The starting design was a 71-residue minibinder that laid two helices against an HPt domain-containing protein from Eubacteriales.

Starting binder: PEYEEEFEEVLEIVKNFSFLIKLFIKKIEKLKEKGDEESKEEIKELEKLMERQMKKLEKKIEEALKKLEEQ

Target: MITMEALNTFGAKTEEGLARCLGEESFYLTLVDSAITDEQIKVLIGQIKEGNLEAAFETSHALKGIYANLSLTPLYDTVYKLTEHLRAKEQMDYTPLTDTLLSNMQELMKLAGK

Backbone model:
């Protein structure tokens, strides 16, 4: 289970996330742990590689909501940009953004001892 | 201003809770698919935590609605 200290080191705004969880730390940390293990970033990358930008937008938009509600700011910042490009269905190289998203998630997983 | 702000507070609380509880339920569903004894124990702990969250939500909504009536 990830700690509040690890989340703060990562750059999450844990006070905001905890407030959305009505002050229940266990509830907040459980949801963060679930977000770390859910593999939706892999799904997103696959959809982009297939050229399925409609599905990629839906996946990215869902991840944006998750990261916003849990205040996982470094992940949110990247997925926000992905979501806007995918909303516009831009034909571009998404690799810089998806690499950044993966790198931030790997950092969070390392801080969580995964 | 006060009236609109209080209404938006209630809507935000309900929206945030809805989203977060759906994520929580998805975690429980994945553990049920696993079905091992360790997962069954974790489900029990998560269900207790969800019940506690539901009670906190009820109290928070009640407090927000009380502010609305006082306006």
């Amino acid at each position: 289970m990830i700690t509040m200290e690890a989340l703060n080191t990562f750059g999450a705004k844990t006070e905001e996330g905890l407030a959305r969880c009505l002050g229940e730390e266990s509830f907040y940390l459980t949801l963060v742990d679930s977000a770390i293990t859910d593999e939706q970033i892999k799904v997103l990358i696959g959809q982009i590689k297939e050229g399925n930008l409609e599905a990629a937008f839906e996946t990215s938009h869902a991840l944006k909501g998750i990261y916003a509600n849990l205040s996982l700011t470094p992940l949110y910042d990247t997925v926000y940009k992905l979501t806007e490009h995918l909303r516009a269905k831009e034909q571009m190289d998404y690799t810089p953004l998806t690499d950044t998203l993966l790198s931030n998630m790997q950092e969070l997983m390392k801080l969580a001892g995964k | 201003p006060e009236y609109e702000e209080e209404f938006e507070e209630v809507l935000e609380i309900v929206k945030n809770f809805s989203f977060l509880i759906k994520l929580f339920i998805k975690k429980i569903e994945k553990l049920k698919e696993k079905g091992d004894e360790e997962s069954k124990e974790e489900i029990k702990e998560l269900e207790k935590l969800m019940e506690r969250q539901m009670k906190k939500l009820e109290k928070k909504i009640e407090e927000a609605l009380k502010k609305l009536e006082e306006q």

On the binder's first helix, Leu20, Ile21 and Phe24 gathered around target Phe27, while Phe19 rested on target Gly65, Ile66 and Asn69. The second helix covered the target loop carrying Leu22 and Glu24, where binder Arg52 and Lys56 formed salt bridges with the glutamate. Every structure and binding verdict here came from computation, not experiment.

## L20Y and K30M

We begin on the first helix, with L20Y and K30M. Predicted binding was far weaker, and no reliable bound arrangement emerged. Binder Leu20 had nestled among target Arg20, Cys21, Phe27 and Leu31, whereas Lys30 had no steady partner. Perhaps tyrosine was too bulky or polar for that spot.

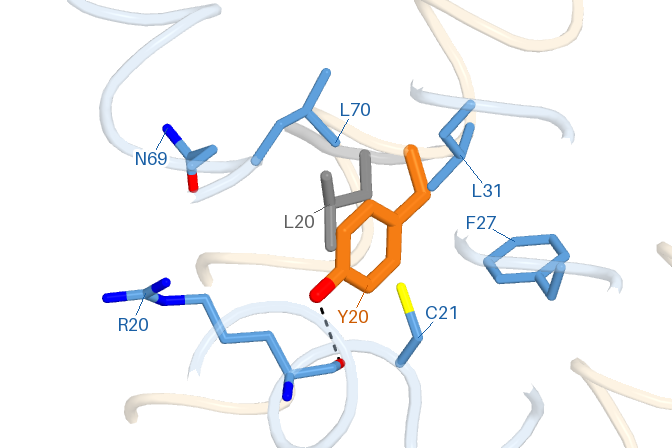
L20Y, with the old side chain gray, the new one orange, and target residues including Arg20, Cys21, Phe27 and Leu31 blue. Each close-up shows one of several predicted models, with close polar atoms joined by dashes; the discussion ignores those that don't recur across predictions.

## L49Y and Q53E

On the second helix, L49Y with Q53E sent computed binding sharply down, again leaving the placement uncertain. Both original residues had touched target Glu24 and Phe27, and Gln53 had hydrogen-bonded to the target's Cys21 backbone. A new negative charge beside Glu24 could have been repelled.

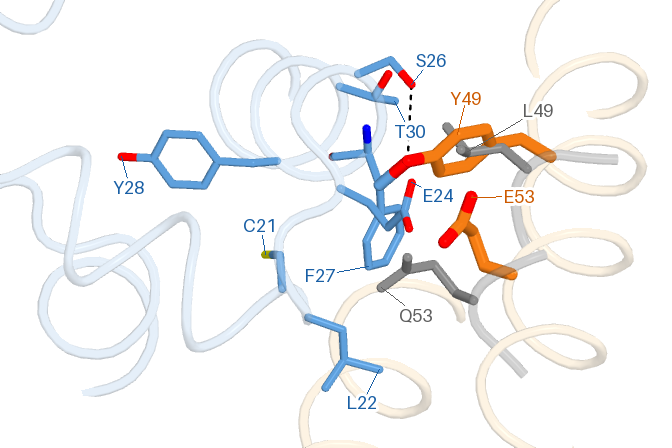
L49Y and Q53E near target Cys21, Glu24, Ser26 and Phe27.

## L23V and Q53W

L23V and Q53W also made predicted binding much weaker. Binder residue 23 switched from target Ile66 to Leu31. Trp53 kept the backbone hydrogen bond, but binder Leu20 and Ile21 lost target Phe27, suggesting that the large ring disturbed nearby packing.

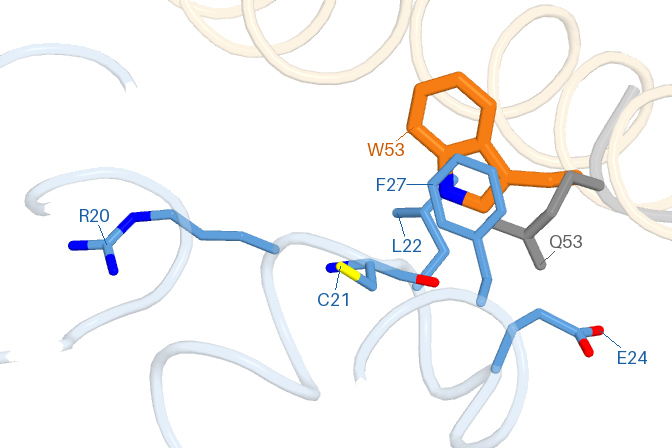
Q53W beside target Cys21, Leu22, Glu24 and Phe27.

## Q53V and K60R

With Q53V and K60R, both on the second helix, computed binding went up, and this variant became the incumbent. Val53 gave up the hydrogen bond but stayed against target Glu24 and Phe27. Arg60 settled onto target Leu22, which lysine had only grazed, and binder Phe17 reached target Phe27. Either mutation could have been responsible.

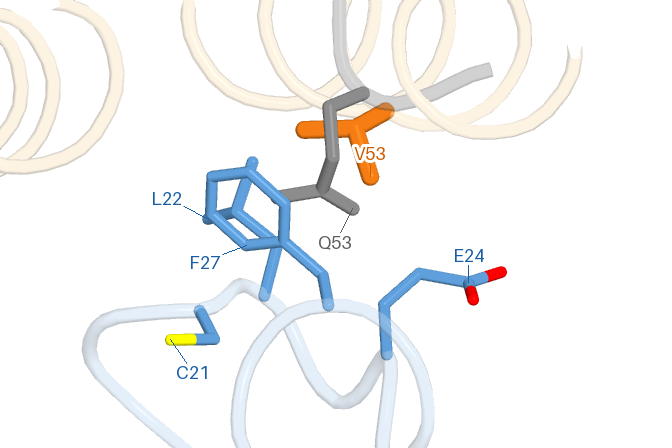
Q53V beside target Cys21, Glu24 and Phe27.

## F19I and L23M

Back on the first helix, F19I and L23M left predicted binding about level, so the incumbent stayed. Ile19 kept target Ile66 but lost Gly65 and Asn69, while the longer Met23 spread across target Leu31, Ala35, Ile66 and Leu70. Gains and losses may have cancelled.

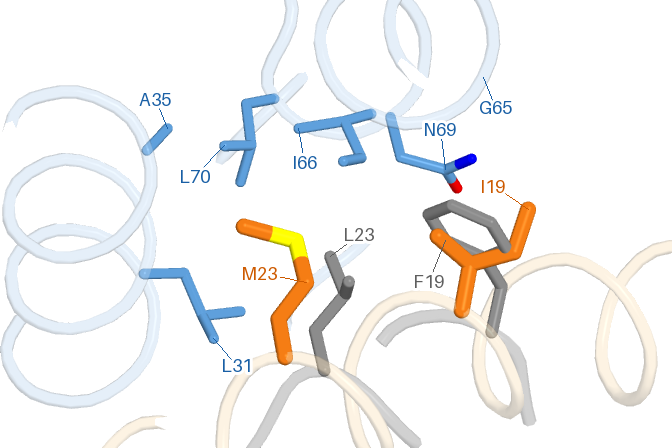
F19I and L23M with target Leu31, Ala35, Ile66 and Asn69.

## I21L and K56V

Computed binding hardly moved with I21L and K56V, and neither was kept. Binder residue 21 let go of target Phe27. Val56 still touched target Leu22 and Glu24 but could not form lysine's salt bridge, which apparently was dispensable here.

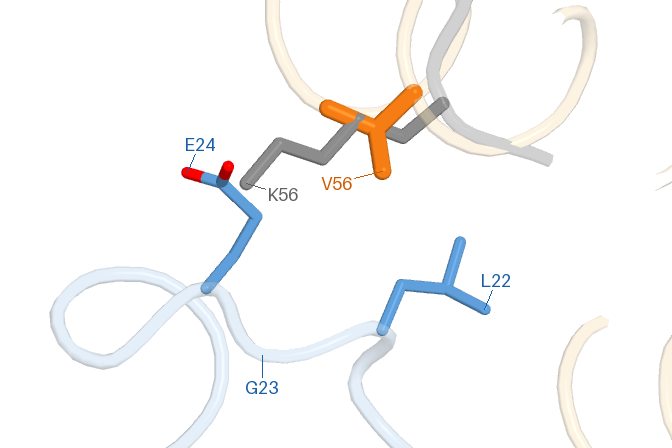
K56V next to target Leu22, Gly23 and Glu24.

## V53Y and R60F

V53Y and R60F put rings on the second helix, and predicted binding was weaker. Phe60 stayed on target Leu22, and Tyr53 gained a hydrogen bond to the target's Arg20 backbone. Yet binder Phe17, Leu20 and Ile21 all lost target Phe27, echoing the tryptophan variant.

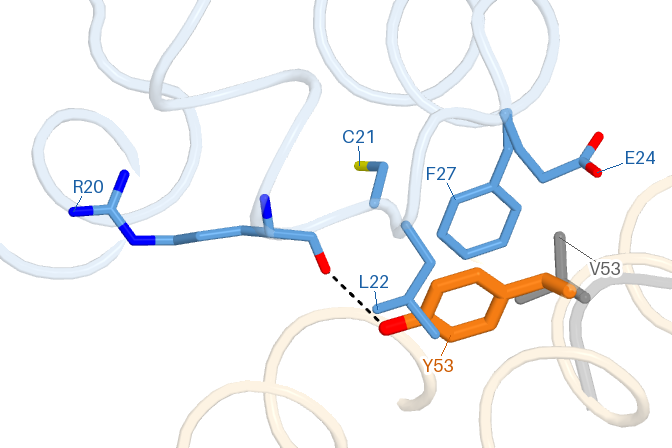
V53Y among target Arg20, Cys21, Leu22 and Phe27.

## F17Y and F24L

Next came F17Y and F24L on the first helix. Computed binding went far down. Tyr17 traded target Phe27 for Arg20, while the smaller Leu24 kept target Phe27 but lost Thr30 and Leu31. Thinner hydrophobic coverage was a plausible cause, although this pair could not tell us which mutation mattered.

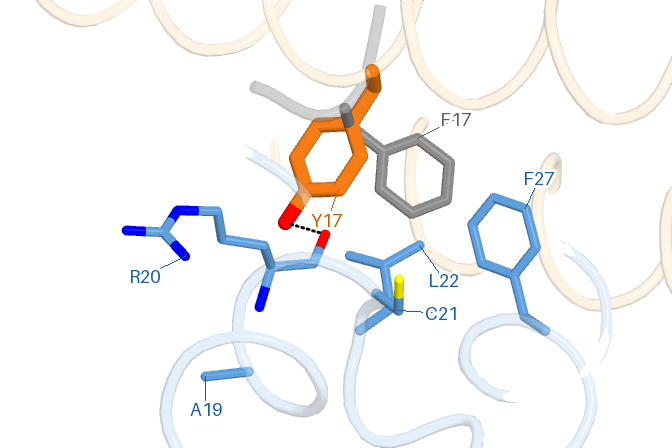
F17Y near target Arg20, Leu22 and Phe27.

## L49V and R60E

L49V with R60E made little difference to predicted binding, and the incumbent stood. Val49 preserved leucine's contacts with target Ser26 and Phe27. Glu60 lay on target Leu22 as arginine had, hinting that charge mattered little against this nonpolar partner.

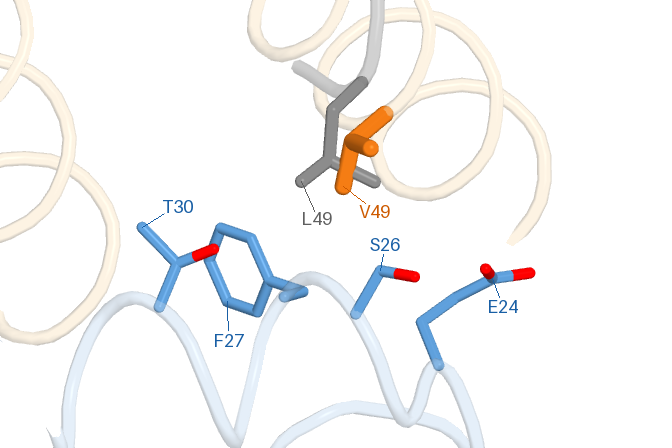
L49V facing target Ser26, Phe27 and Thr30.

## L20I and L46F

Predicted binding was far weaker after L20I and L46F, one on each helix. Ile20 lost target Arg20. Binder residue 46, which had merely brushed target Thr30, now covered it along with Phe27 and Leu31. Meanwhile, binder Phe17, Ile21 and Phe24 came off target Phe27, so the new ring may have displaced existing packing.

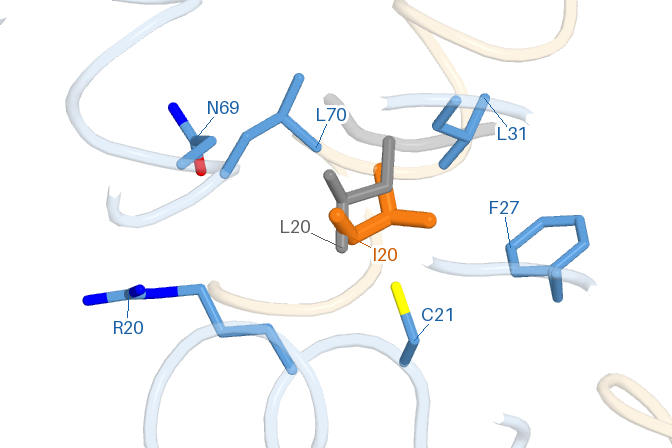
L20I among target Arg20, Phe27 and Leu31.

## F24L and L57Y

F24L returned alongside L57Y. Predicted binding was stronger, and both joined the incumbent. Leu24 again touched only target Phe27, and Tyr57, on the second helix, remained against target Leu22. Elsewhere, binder Arg52 gained a hydrogen bond to target Ser26, and binder Leu20 reached target Cys21. Notice that F24L had now appeared in both a loss and a gain, so its companion evidently mattered.

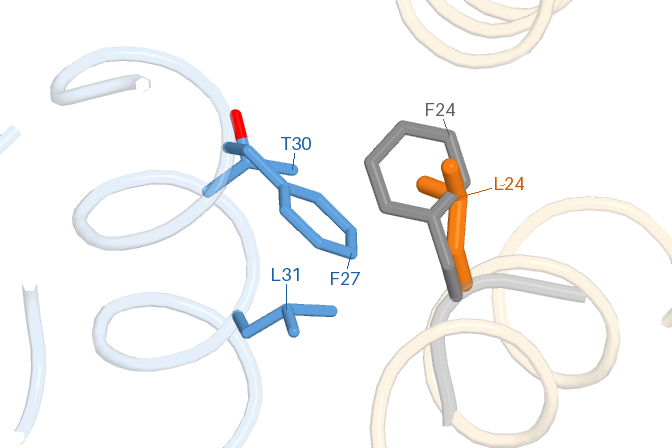
F24L opposite target Phe27, Thr30 and Leu31.

## E2S and K22G

E2S, in a loop near the binder's beginning, and K22G, in its first helix, took computed binding up, giving a new incumbent. Neither position touched the target steadily, before or after, so their own contacts offered no explanation. The effect may have been indirect: binder Tyr57 gained target Phe27 and a hydrogen bond to the target's Arg20 backbone, as binder Phe17 withdrew from target Leu22 and Phe27.

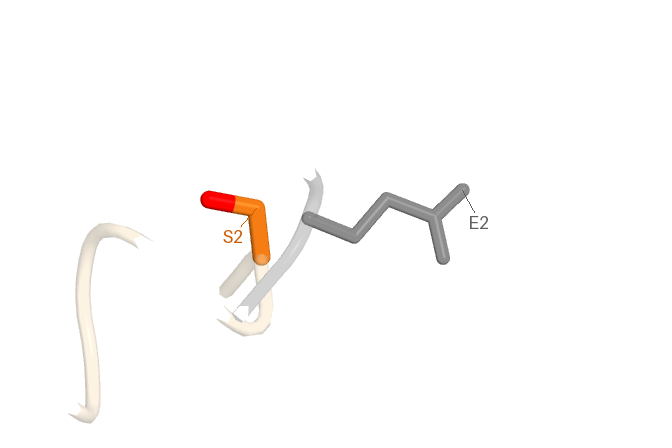
E2S, with no target residue near enough to draw.

## N16R and L24M

Computed binding went down with the first-helix mutations N16R and L24M. Met24 recovered target Thr30 and Leu31, but Arg16 brought a positive charge close to target Arg20, where neutral asparagine had sat. Repulsion was a likely cost, and the hydrogen bonds from binder Arg52 and Tyr57 disappeared too.

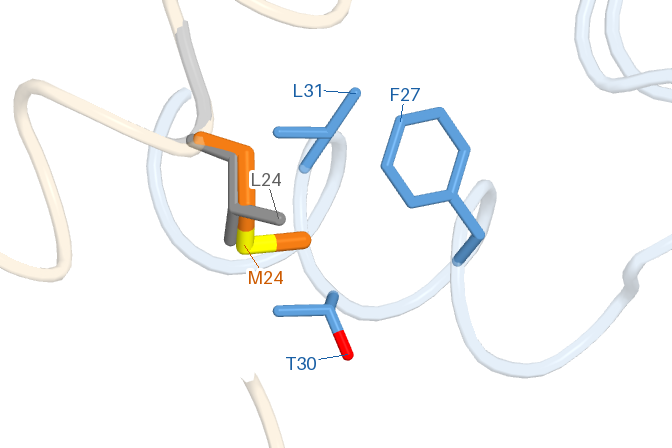
L24M opposite target Phe27, Thr30 and Leu31.

## F19S and V53F

The variant carrying F19S and V53F had much weaker predicted binding. Little Ser19 only skimmed target Asn69, abandoning the patch that phenylalanine had covered. Phe53 reached target Cys21 and Leu22, but binder Ile21 lost target Phe27, as with the other rings at 53. Lost coverage and crowding may both have contributed.

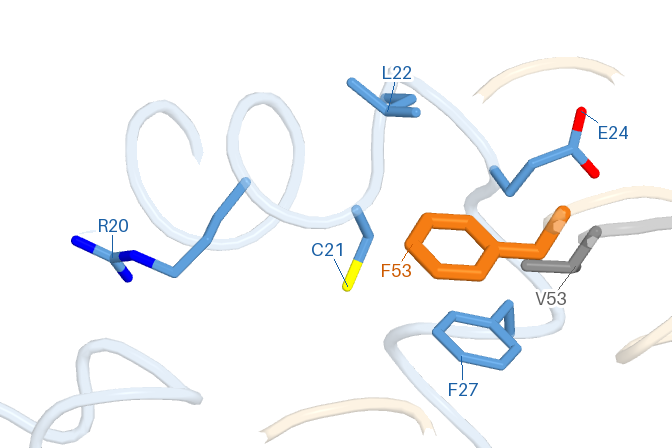
V53F beside target Cys21, Leu22 and Phe27.

## L49F and R52L

L49F and R52L, on the second helix, brought computed binding down. Phe49 added contact with target Ser26, but Leu52 had no lasting partner. Losing arginine's salt bridge to target Glu24 and hydrogen bond to target Ser26 plausibly outweighed any extra packing.

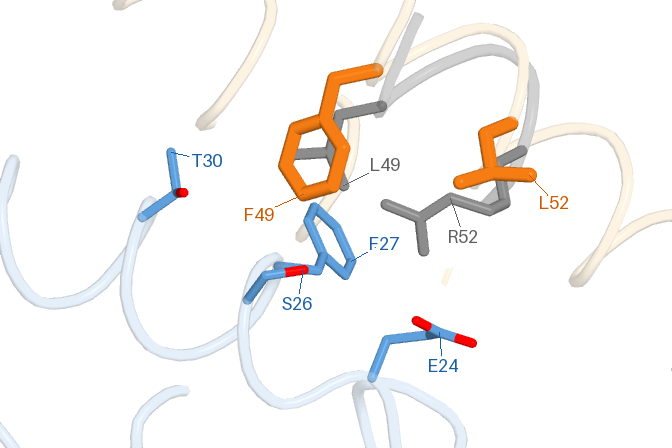
L49F and R52L near target Glu24, Ser26, Phe27 and Thr30.

## L23F and L49I

With L23F and L49I, predicted binding was weaker. Phe23 extended beyond target Leu31 to Ser34, Ala35 and Ile66, while Ile49 exchanged target Thr30 for Ser26. However, binder Tyr57 lost its hydrogen bond and its hold on target Phe27, and binder Arg60 left target Leu22. Gains on the first helix seemed to come at the second's expense.

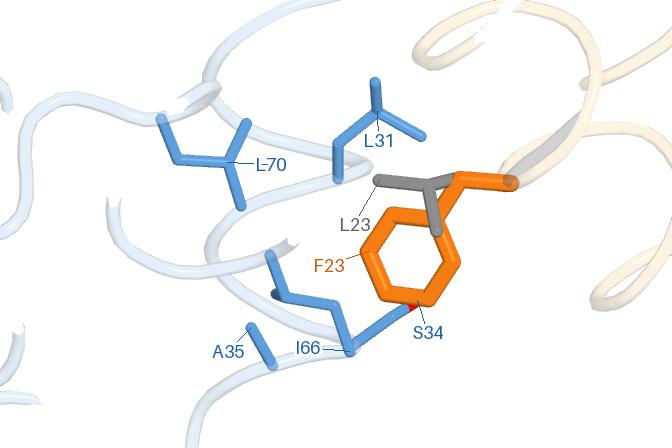
L23F against target Leu31, Ser34, Ala35 and Ile66.

## What this target wanted

The best design came from the E2S and K22G variant, which also carried Q53V, K60R, F24L and L57Y. Its predicted binding was far stronger than the starting design's, and its interface was confidently modelled.

Best design: PSYEEEFEEVLEIVKNFSFLIGLLIKKIEKLKEKGDEESKEEIKELEKLMERVMKKYEKRIEEALKKLEEQ

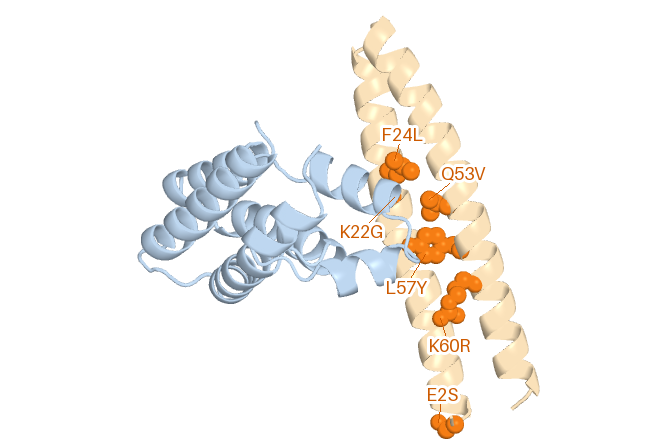
The whole final complex, with the target pale blue, the binder pale orange, and side chains changed from the start as orange spheres.

So what should you take away? The predictions favored moderately sized hydrophobic side chains around target Phe27 and Leu31, supplied by binder Leu20, Ile21, Leu23, Leu24, Leu49 and Val53. They also favored a substantial nonpolar residue at binder position 19, over target Ile66. Around that core, the preferred arrangement paired binder Arg52 with target Glu24 and Ser26, and let binder Tyr57 cover target Leu22 and Phe27 while hydrogen-bonding to the target's Arg20 backbone. Binder positions 56 and 60 appeared more forgiving.

Because mutations came in pairs, the warnings remained inferences. On the binder, the predictions argued against rings or negative charge at 53, positive charge at 16, a tiny residue at 19, and replacing Leu20 or Arg52. Above all, they disfavored added bulk that won new contacts while loosening the packing around target Phe27.